# Substitutions in a minibinder against a PTS EIIA type-2 domain protein

The target was a PTS EIIA type-2 domain-containing protein from the TACK group.

Target sequence: MKPTKVYYTFIDCDESIEALRRASQYLYNKGLVKETYVESLLKREKEFPTGLQSEKGIGVAIPHADIEHVLEEAFLAMFPTKTLYFHKMDEPDKKIPVDLVLLLVVKSTQGYMKFLSDLASTINDEKFAELVESGKTEEVINFLVKNILEKHFKVEQIERVEF

Starting binder: MSLEERVRELAREAERVVEEQEREARERGGRAEEVARAALDVMERIRRVIREPGLSGPAFAVLLVLYYMLPAGLDAVRRAQ

Predicted starting complex, target first:
């Protein structure tokens, strides 16, 4: 299995562009993405917004860039500390508040369909929604690792970060 | 046609478009614009179906997966240009 690193942070901003720029700068400084990553990420989110409300009522965004801008795979979860808006996937002119941003830093499309299937199932899971709504951040991360990431990657580290 | 049948047909069409994206990205057969239009059309149709009342959880998950696969394929075709 390919290695991956799991990061999570609390993010204090109200617009998707700022959140994604701050995350991209952090990933670049860590040597995980190329200098060109931020523009790819923002362009993809503008063209194909990823904000969605799950069947259990939580808001999630799942931004990702073109794989050519990635140097090492990672998974970055951002937990907003104030209302953070993303454009809605099925109504791109509208914004929704998100409870969680799952930034997918993927280098390969191999197995991507199975990964996305596990992700879709997980965000609609009742237990997952309860953990997110309760603010149980570490339990949310552990749930994501167990139900998605460990099935597709060798998870080498889980780290709380600041940016 | 029932909603479930419409979902199945749309999913099959989306899978074909993903395969065409991969082929065009690999072979550069001169169909990049045609494949891109097909991808955008299927994505728009997925957005409409995903909003329909009565859509089952499994059908939602299938369409969501395909919806996110199509932009990755579009980018692969654009890179091959």

Every structure and binding effect described here was predicted, and none was measured.

## Round 1: R47→Y and D75→Y

In the starting binder, R47 on helix 2 lay against target D90, while D75 on helix 3 formed a salt bridge with target R44 but sat close to the like-charged D66. Replacing both with tyrosine gave a large loss in predicted affinity. The variant could not be placed reliably on the target. Rigid rings may have fitted poorly among these charged neighbours, although either substitution could have been responsible.

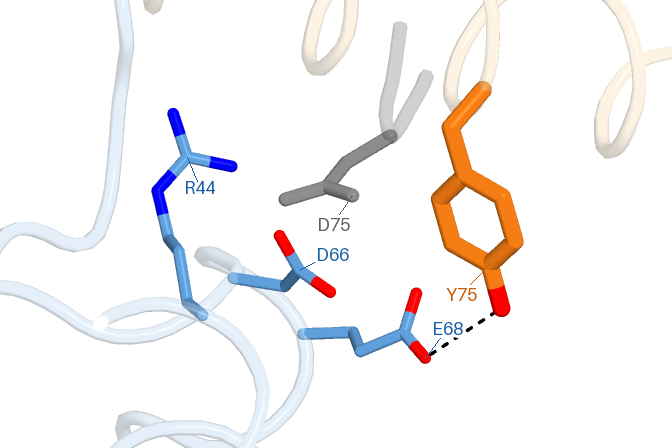
D75→Y near target R44, D66 and E68, with the old side chain in gray, the new one in orange and target residues in blue. Throughout, dashed lines are the polar contacts of just the one model drawn; the text counts only contacts that most of the models share.

## Round 2: Y68→P

Binder Y68, on helix 3, packed against target T50, I62, H64 and M89. Compared with the parent, still the starting design, Y68→P produced much looser modelled binding, and no dependable pose emerged. Proline removed the ring and also a backbone hydrogen-bond donor, so it probably both emptied a largely hydrophobic site and distorted the helix.

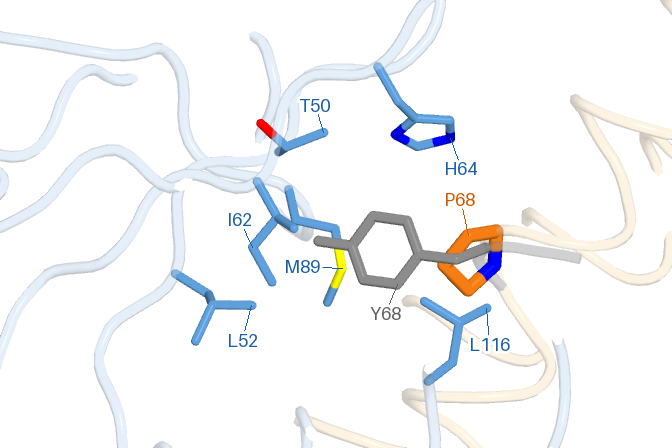
Y68→P laid onto the parent's pose, with target T50, L52, I62, H64, M89 and L116.

## Round 3: I50→L and D75→H

Binder I50, on helix 2, touched target M89, and binder D75 still lay between target R44 and D66. Making them leucine and histidine was expected to tighten binding, and this variant became the parent.

L50 kept the M89 contact. H75 gave up the salt bridge but packed against R44 and D66 and hydrogen-bonded to the latter. Elsewhere, binder R51 lost its salt bridge to target E91, and binder P71 its contact with R44. Trading a repulsion for a hydrogen bond at D66 plausibly outweighed these losses, though leucine may have contributed too.

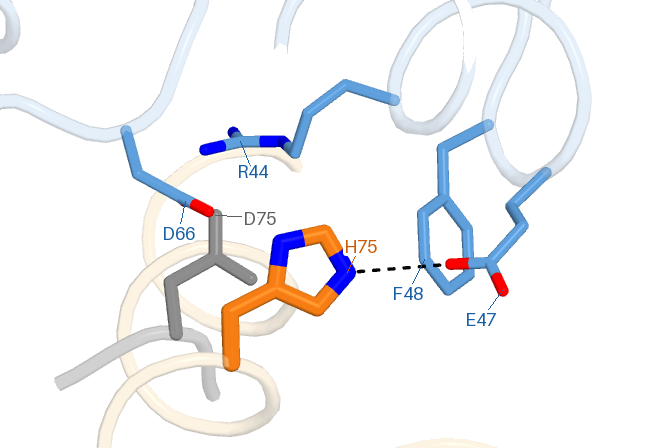
D75→H with target R44, E47, F48 and D66.

## Round 4: P71→N

Binder P71 sat within helix 3, against target F48. With P71→N, the binding outlook was likely positive, and the substitution was carried forward.

N71 touched the same F48, so its own contacts explained little. Along the helix, however, binder F60 reached target I123 and binder Y68 reached M113, while H75 stopped packing on D66. Removing the proline may have let the helix settle better against the target.

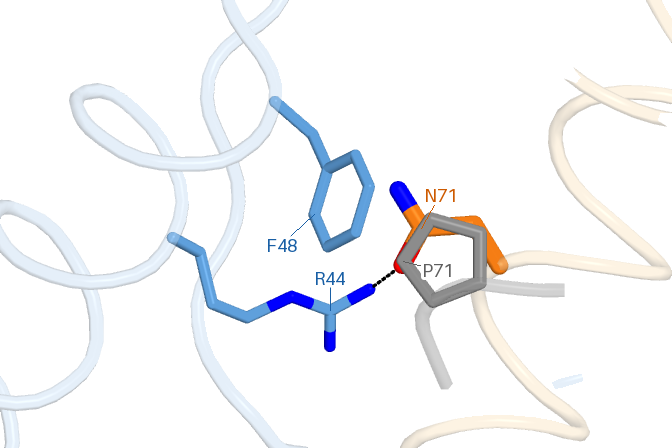
P71→N beside target R44 and F48.

## Round 5: L50→I and F60→E

Binder L50 rested on target M89, and F60, early in helix 3, covered target A120 and I123. Reverting the first to isoleucine and making the second glutamate was predicted to leave a far poorer binder than the parent.

I50 touched D90 instead, and E60 found no lasting partner. Binder R47, R51 and L64 lost their packing on target P92, D90 and A120, respectively. A charge beside a nonpolar patch was the likelier problem, but the reversion was not tested separately.

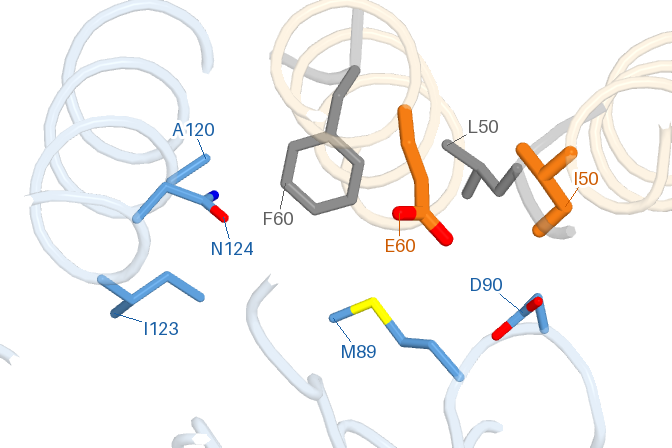
F60→E and L50→I with target M89, D90, A120, I123 and N124.

## Round 6: L64→D and H75→Y

On helix 3, binder L64 packed against target L52 and A120, and H75 leaned on and hydrogen-bonded to target R44. The variant with aspartate and tyrosine in their places showed a steep drop in computed affinity and had no convincing docked position. Burying a carboxylate against leucine and alanine would be costly. Tyrosine at 75 had also featured in round 1, but again its share could not be separated.

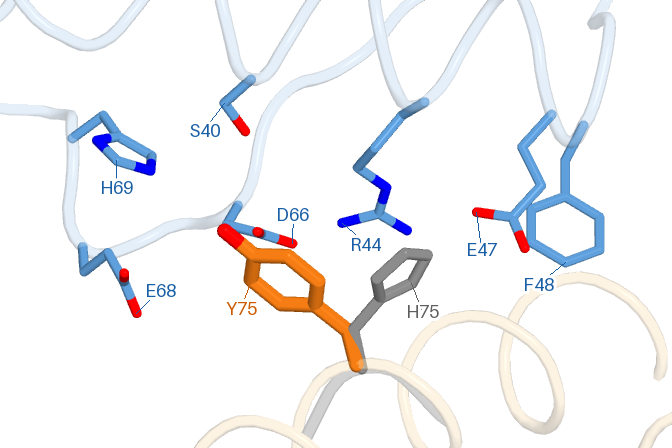
H75→Y laid onto the parent's pose, with target S40, R44, E47, F48, D66, E68 and H69.

## Round 7: R47→K and Y68→D

Binder R47 now touched target M89, D90 and P92, and binder Y68 had extended its contacts to Y112, M113 and L116. Together, R47→K and Y68→D produced far looser predicted binding than the parent, with no trustworthy model of the complex. Lysine preserved the charge at 47, so suspicion fell on the aspartate, which put a short, charged group into a mostly hydrophobic pocket.

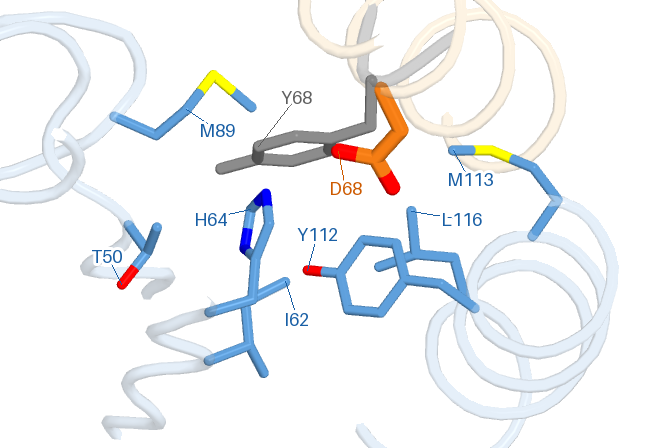
Y68→D laid onto the parent's pose, with target T50, I62, H64, M89, Y112, M113 and L116.

## Round 8: Y68→F and A72→E

Binder Y68 occupied that same pocket, while A72, a helical turn later, only grazed target R44, T109 and M113. Adding Y68→F and A72→E was expected to make binding tighter, and the pair joined the parent.

F68 kept the tyrosine's contacts except H64. E72 hydrogen-bonded to that histidine, formed a salt bridge with R44 and packed on T109, despite lying near the acidic D66. Binder V65 gained target M113, and L50 lost M89. The substitutions seemed to divide the work, with the ring filling the pocket and the glutamate serving its polar rim, though neither was tried alone.

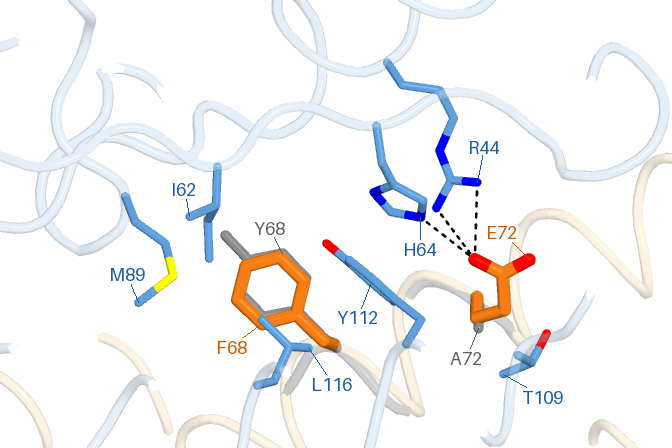
Y68→F and A72→E among target R44, I62, H64, M89, T109, Y112 and L116.

## Round 9: F60→L and F68→L

Binder F60 lay on target A120 and I123, and binder F68 on T50, I62, M89, Y112, M113 and L116. With leucine at both positions, the binding outlook was likely neutral, and the parent was retained.

L60 merely brushed target E55 and N124, and L68 held only I62 and L116. Binder M69 picked up Y112 and L116, perhaps compensating, although other contacts lapsed, including binder R79's salt bridge to D66. Hydrophobic character apparently mattered more than aromaticity.

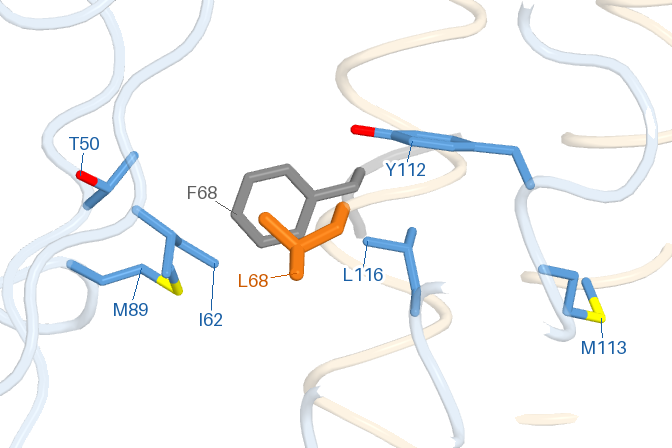
F68→L with target T50, I62, M89, Y112, M113 and L116.

## Round 10: R47→K

Binder R47 packed against target D90 and P92. On its own, R47→K was predicted to leave the binder essentially unchanged, and it was not kept. Lysine held D90 but lost P92, suggesting that another long, flexible cation would serve. This strengthened the case that Y68→D had caused the loss in round 7.

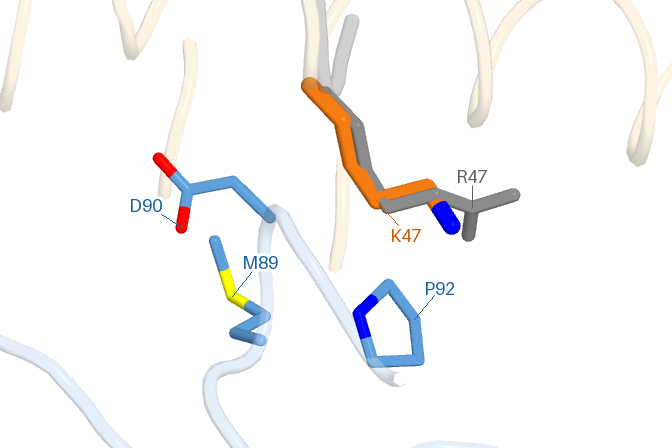
R47→K beside target M89, D90 and P92.

## Round 11: R47→Y

The same binder arginine, against target D90 and P92, was next replaced with tyrosine. This variant suffered a large loss in predicted affinity, and its placement on the target was uncertain. Since lysine had been tolerated, the acidic loop probably preferred a positive, flexible neighbour to a rigid ring. R47→Y could therefore have been enough to explain round 1.

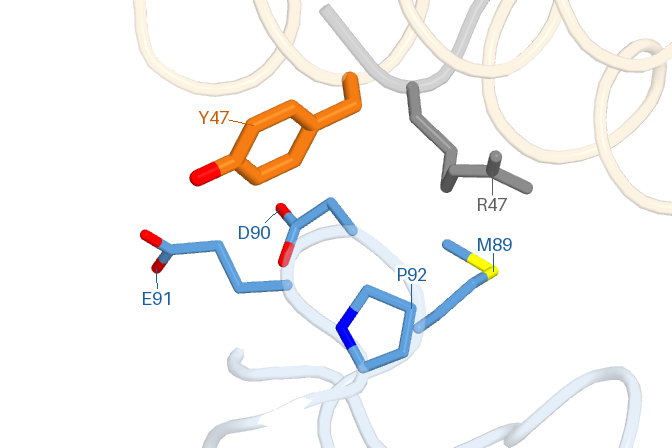
R47→Y with target M89, D90, E91 and P92.

## Round 12: F68→N and M69→E

Binder F68 filled the hydrophobic pocket, and the adjacent M69 touched target M113. Substituting asparagine and glutamate produced much looser modelled binding than the parent.

The binder shifted, and N68 retained only M89. E69 made a salt bridge to target R44, hydrogen-bonded to H64 and touched M113 and L116, but binder L40 lost F48 and F60 lost A120 and I123. The new polar bonds apparently could not repay the lost hydrophobic packing.

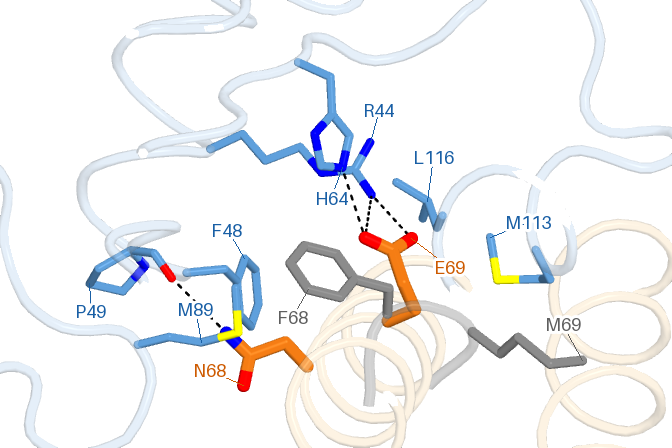
F68→N and M69→E with target R44, F48, P49, H64, M89, M113 and L116.

## Round 13: E72→L and H75→D

Binder E72 engaged target R44, H64 and T109, while H75 packed on R44 and F48. Introducing E72→L and restoring aspartate at 75 was expected to weaken binding greatly.

L72 simply rested against H64. D75 recovered its salt bridge to R44, but also its unfavorable closeness to D66. Binder R47 lost target P92, and F60 again lost its partners. A salt bridge from 75 seemed a poor replacement for the interactions of E72 and H75 together.

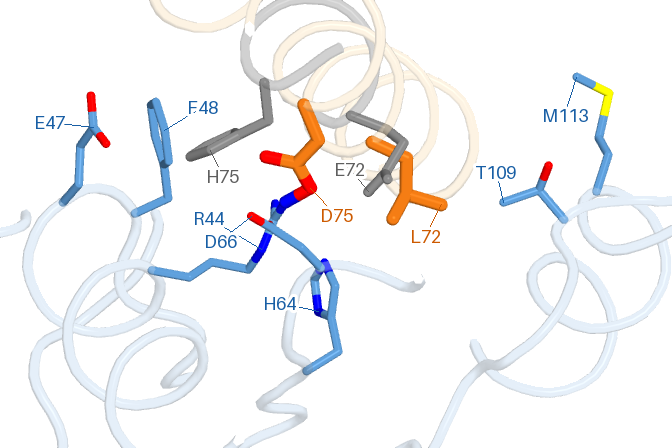
E72→L and H75→D with target R44, E47, F48, H64, D66, T109 and M113.

## Round 14: V65→R and E72→L

Binder V65, on helix 3, packed against target M113, L116 and S117, and E72 bridged R44 and H64. With arginine and leucine in their places, the predicted outlook was strongly negative.

R65 kept only S117, and L72 touched Y112 and M113 without replacing the polar bonds. Binder F60, F68 and H75 lost target I123, M113 and F48, respectively. Sharing E72→L with round 13 pointed to the glutamate's value, but a bulky cation on the nonpolar target helix could also have hurt.

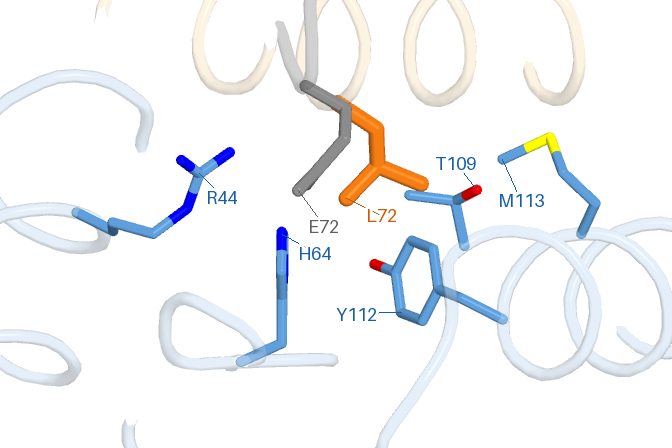
E72→L with target R44, H64, T109, Y112 and M113.

## Round 15: L55→F

Binder L55, in the loop before helix 3, made only glancing contact with target E55. L55→F was predicted to leave the binder about as good as the parent, which stayed in place.

F55 found no consistent partner, as might be expected at the periphery. Binder F60 lost A120 and I123, and V65 lost M113, so those contacts were apparently not essential.

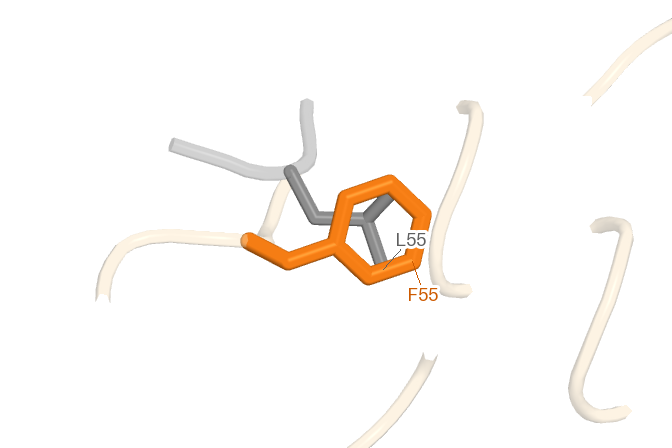
L55→F, with no target residue near enough to be drawn.

## Round 16: R51→Q and R79→K

Binder R51, on helix 2, packed on target D90 and E91 and hydrogen-bonded to the D90 backbone, while R79, late in helix 3, formed a salt bridge with D66. Changing them to glutamine and lysine gave a large loss in computed affinity.

Q51 kept the hydrogen bond and D90 packing but lost E91, and K79 switched its salt bridge to target E68. Binder F68 lost M113, while E72 gained Y112. Removing a positive charge beside the acidic loop may have mattered, but these modest changes did not fully explain so large an effect.

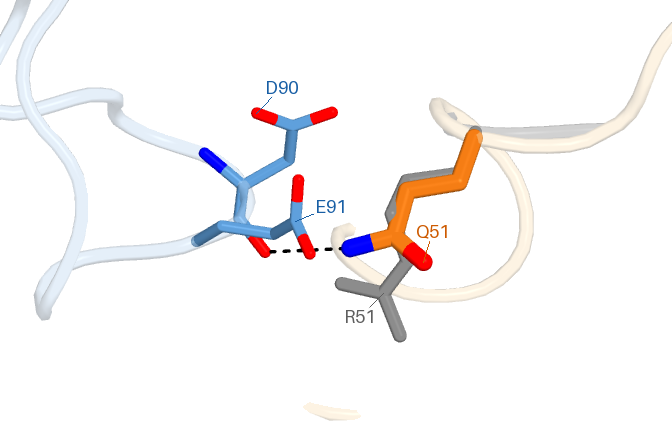
R51→Q beside target D90 and E91.

## The final design and what the target wants

The best design was the parent established in round 8, carrying I50→L, Y68→F, P71→N, A72→E and D75→H. Its modelled interface was confident, and it was predicted to bind far better than the starting design.

Final binder: MSLEERVRELAREAERVVEEQEREARERGGRAEEVARAALDVMERIRRVLREPGLSGPAFAVLLVLYFMLNEGLHAVRRAQ

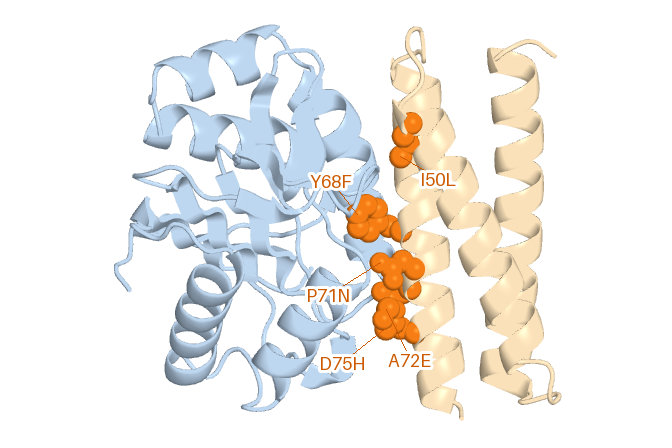
The final complex, with the target in pale blue, the binder in pale orange and side chains that differ from the start as orange spheres.

The predictions favored a hydrophobic face on helix 3, centred on binder position 68 in the pocket around target I62, M89, Y112 and L116. Phenylalanine, tyrosine and leucine all appeared workable there, with binder F60, L64, V65 and M69 alongside. Proline was disfavored at 68, asparagine did better than proline at 71, and every variant that put a charged or small polar residue on this face fared badly, albeit always with a second substitution.

At the polar rim, the models favored binder E72 reaching target R44 and H64, with histidine at 75 rather than an acid beside D66. Binder L40, M43, N71, L74 and H75 surrounded target F48. Near the acidic D90–E91 loop, binder position 47 accepted arginine or lysine but not tyrosine, and the arginines at 51 and 79 seemed best retained. Extra bulk at loop position 55 brought no predicted benefit.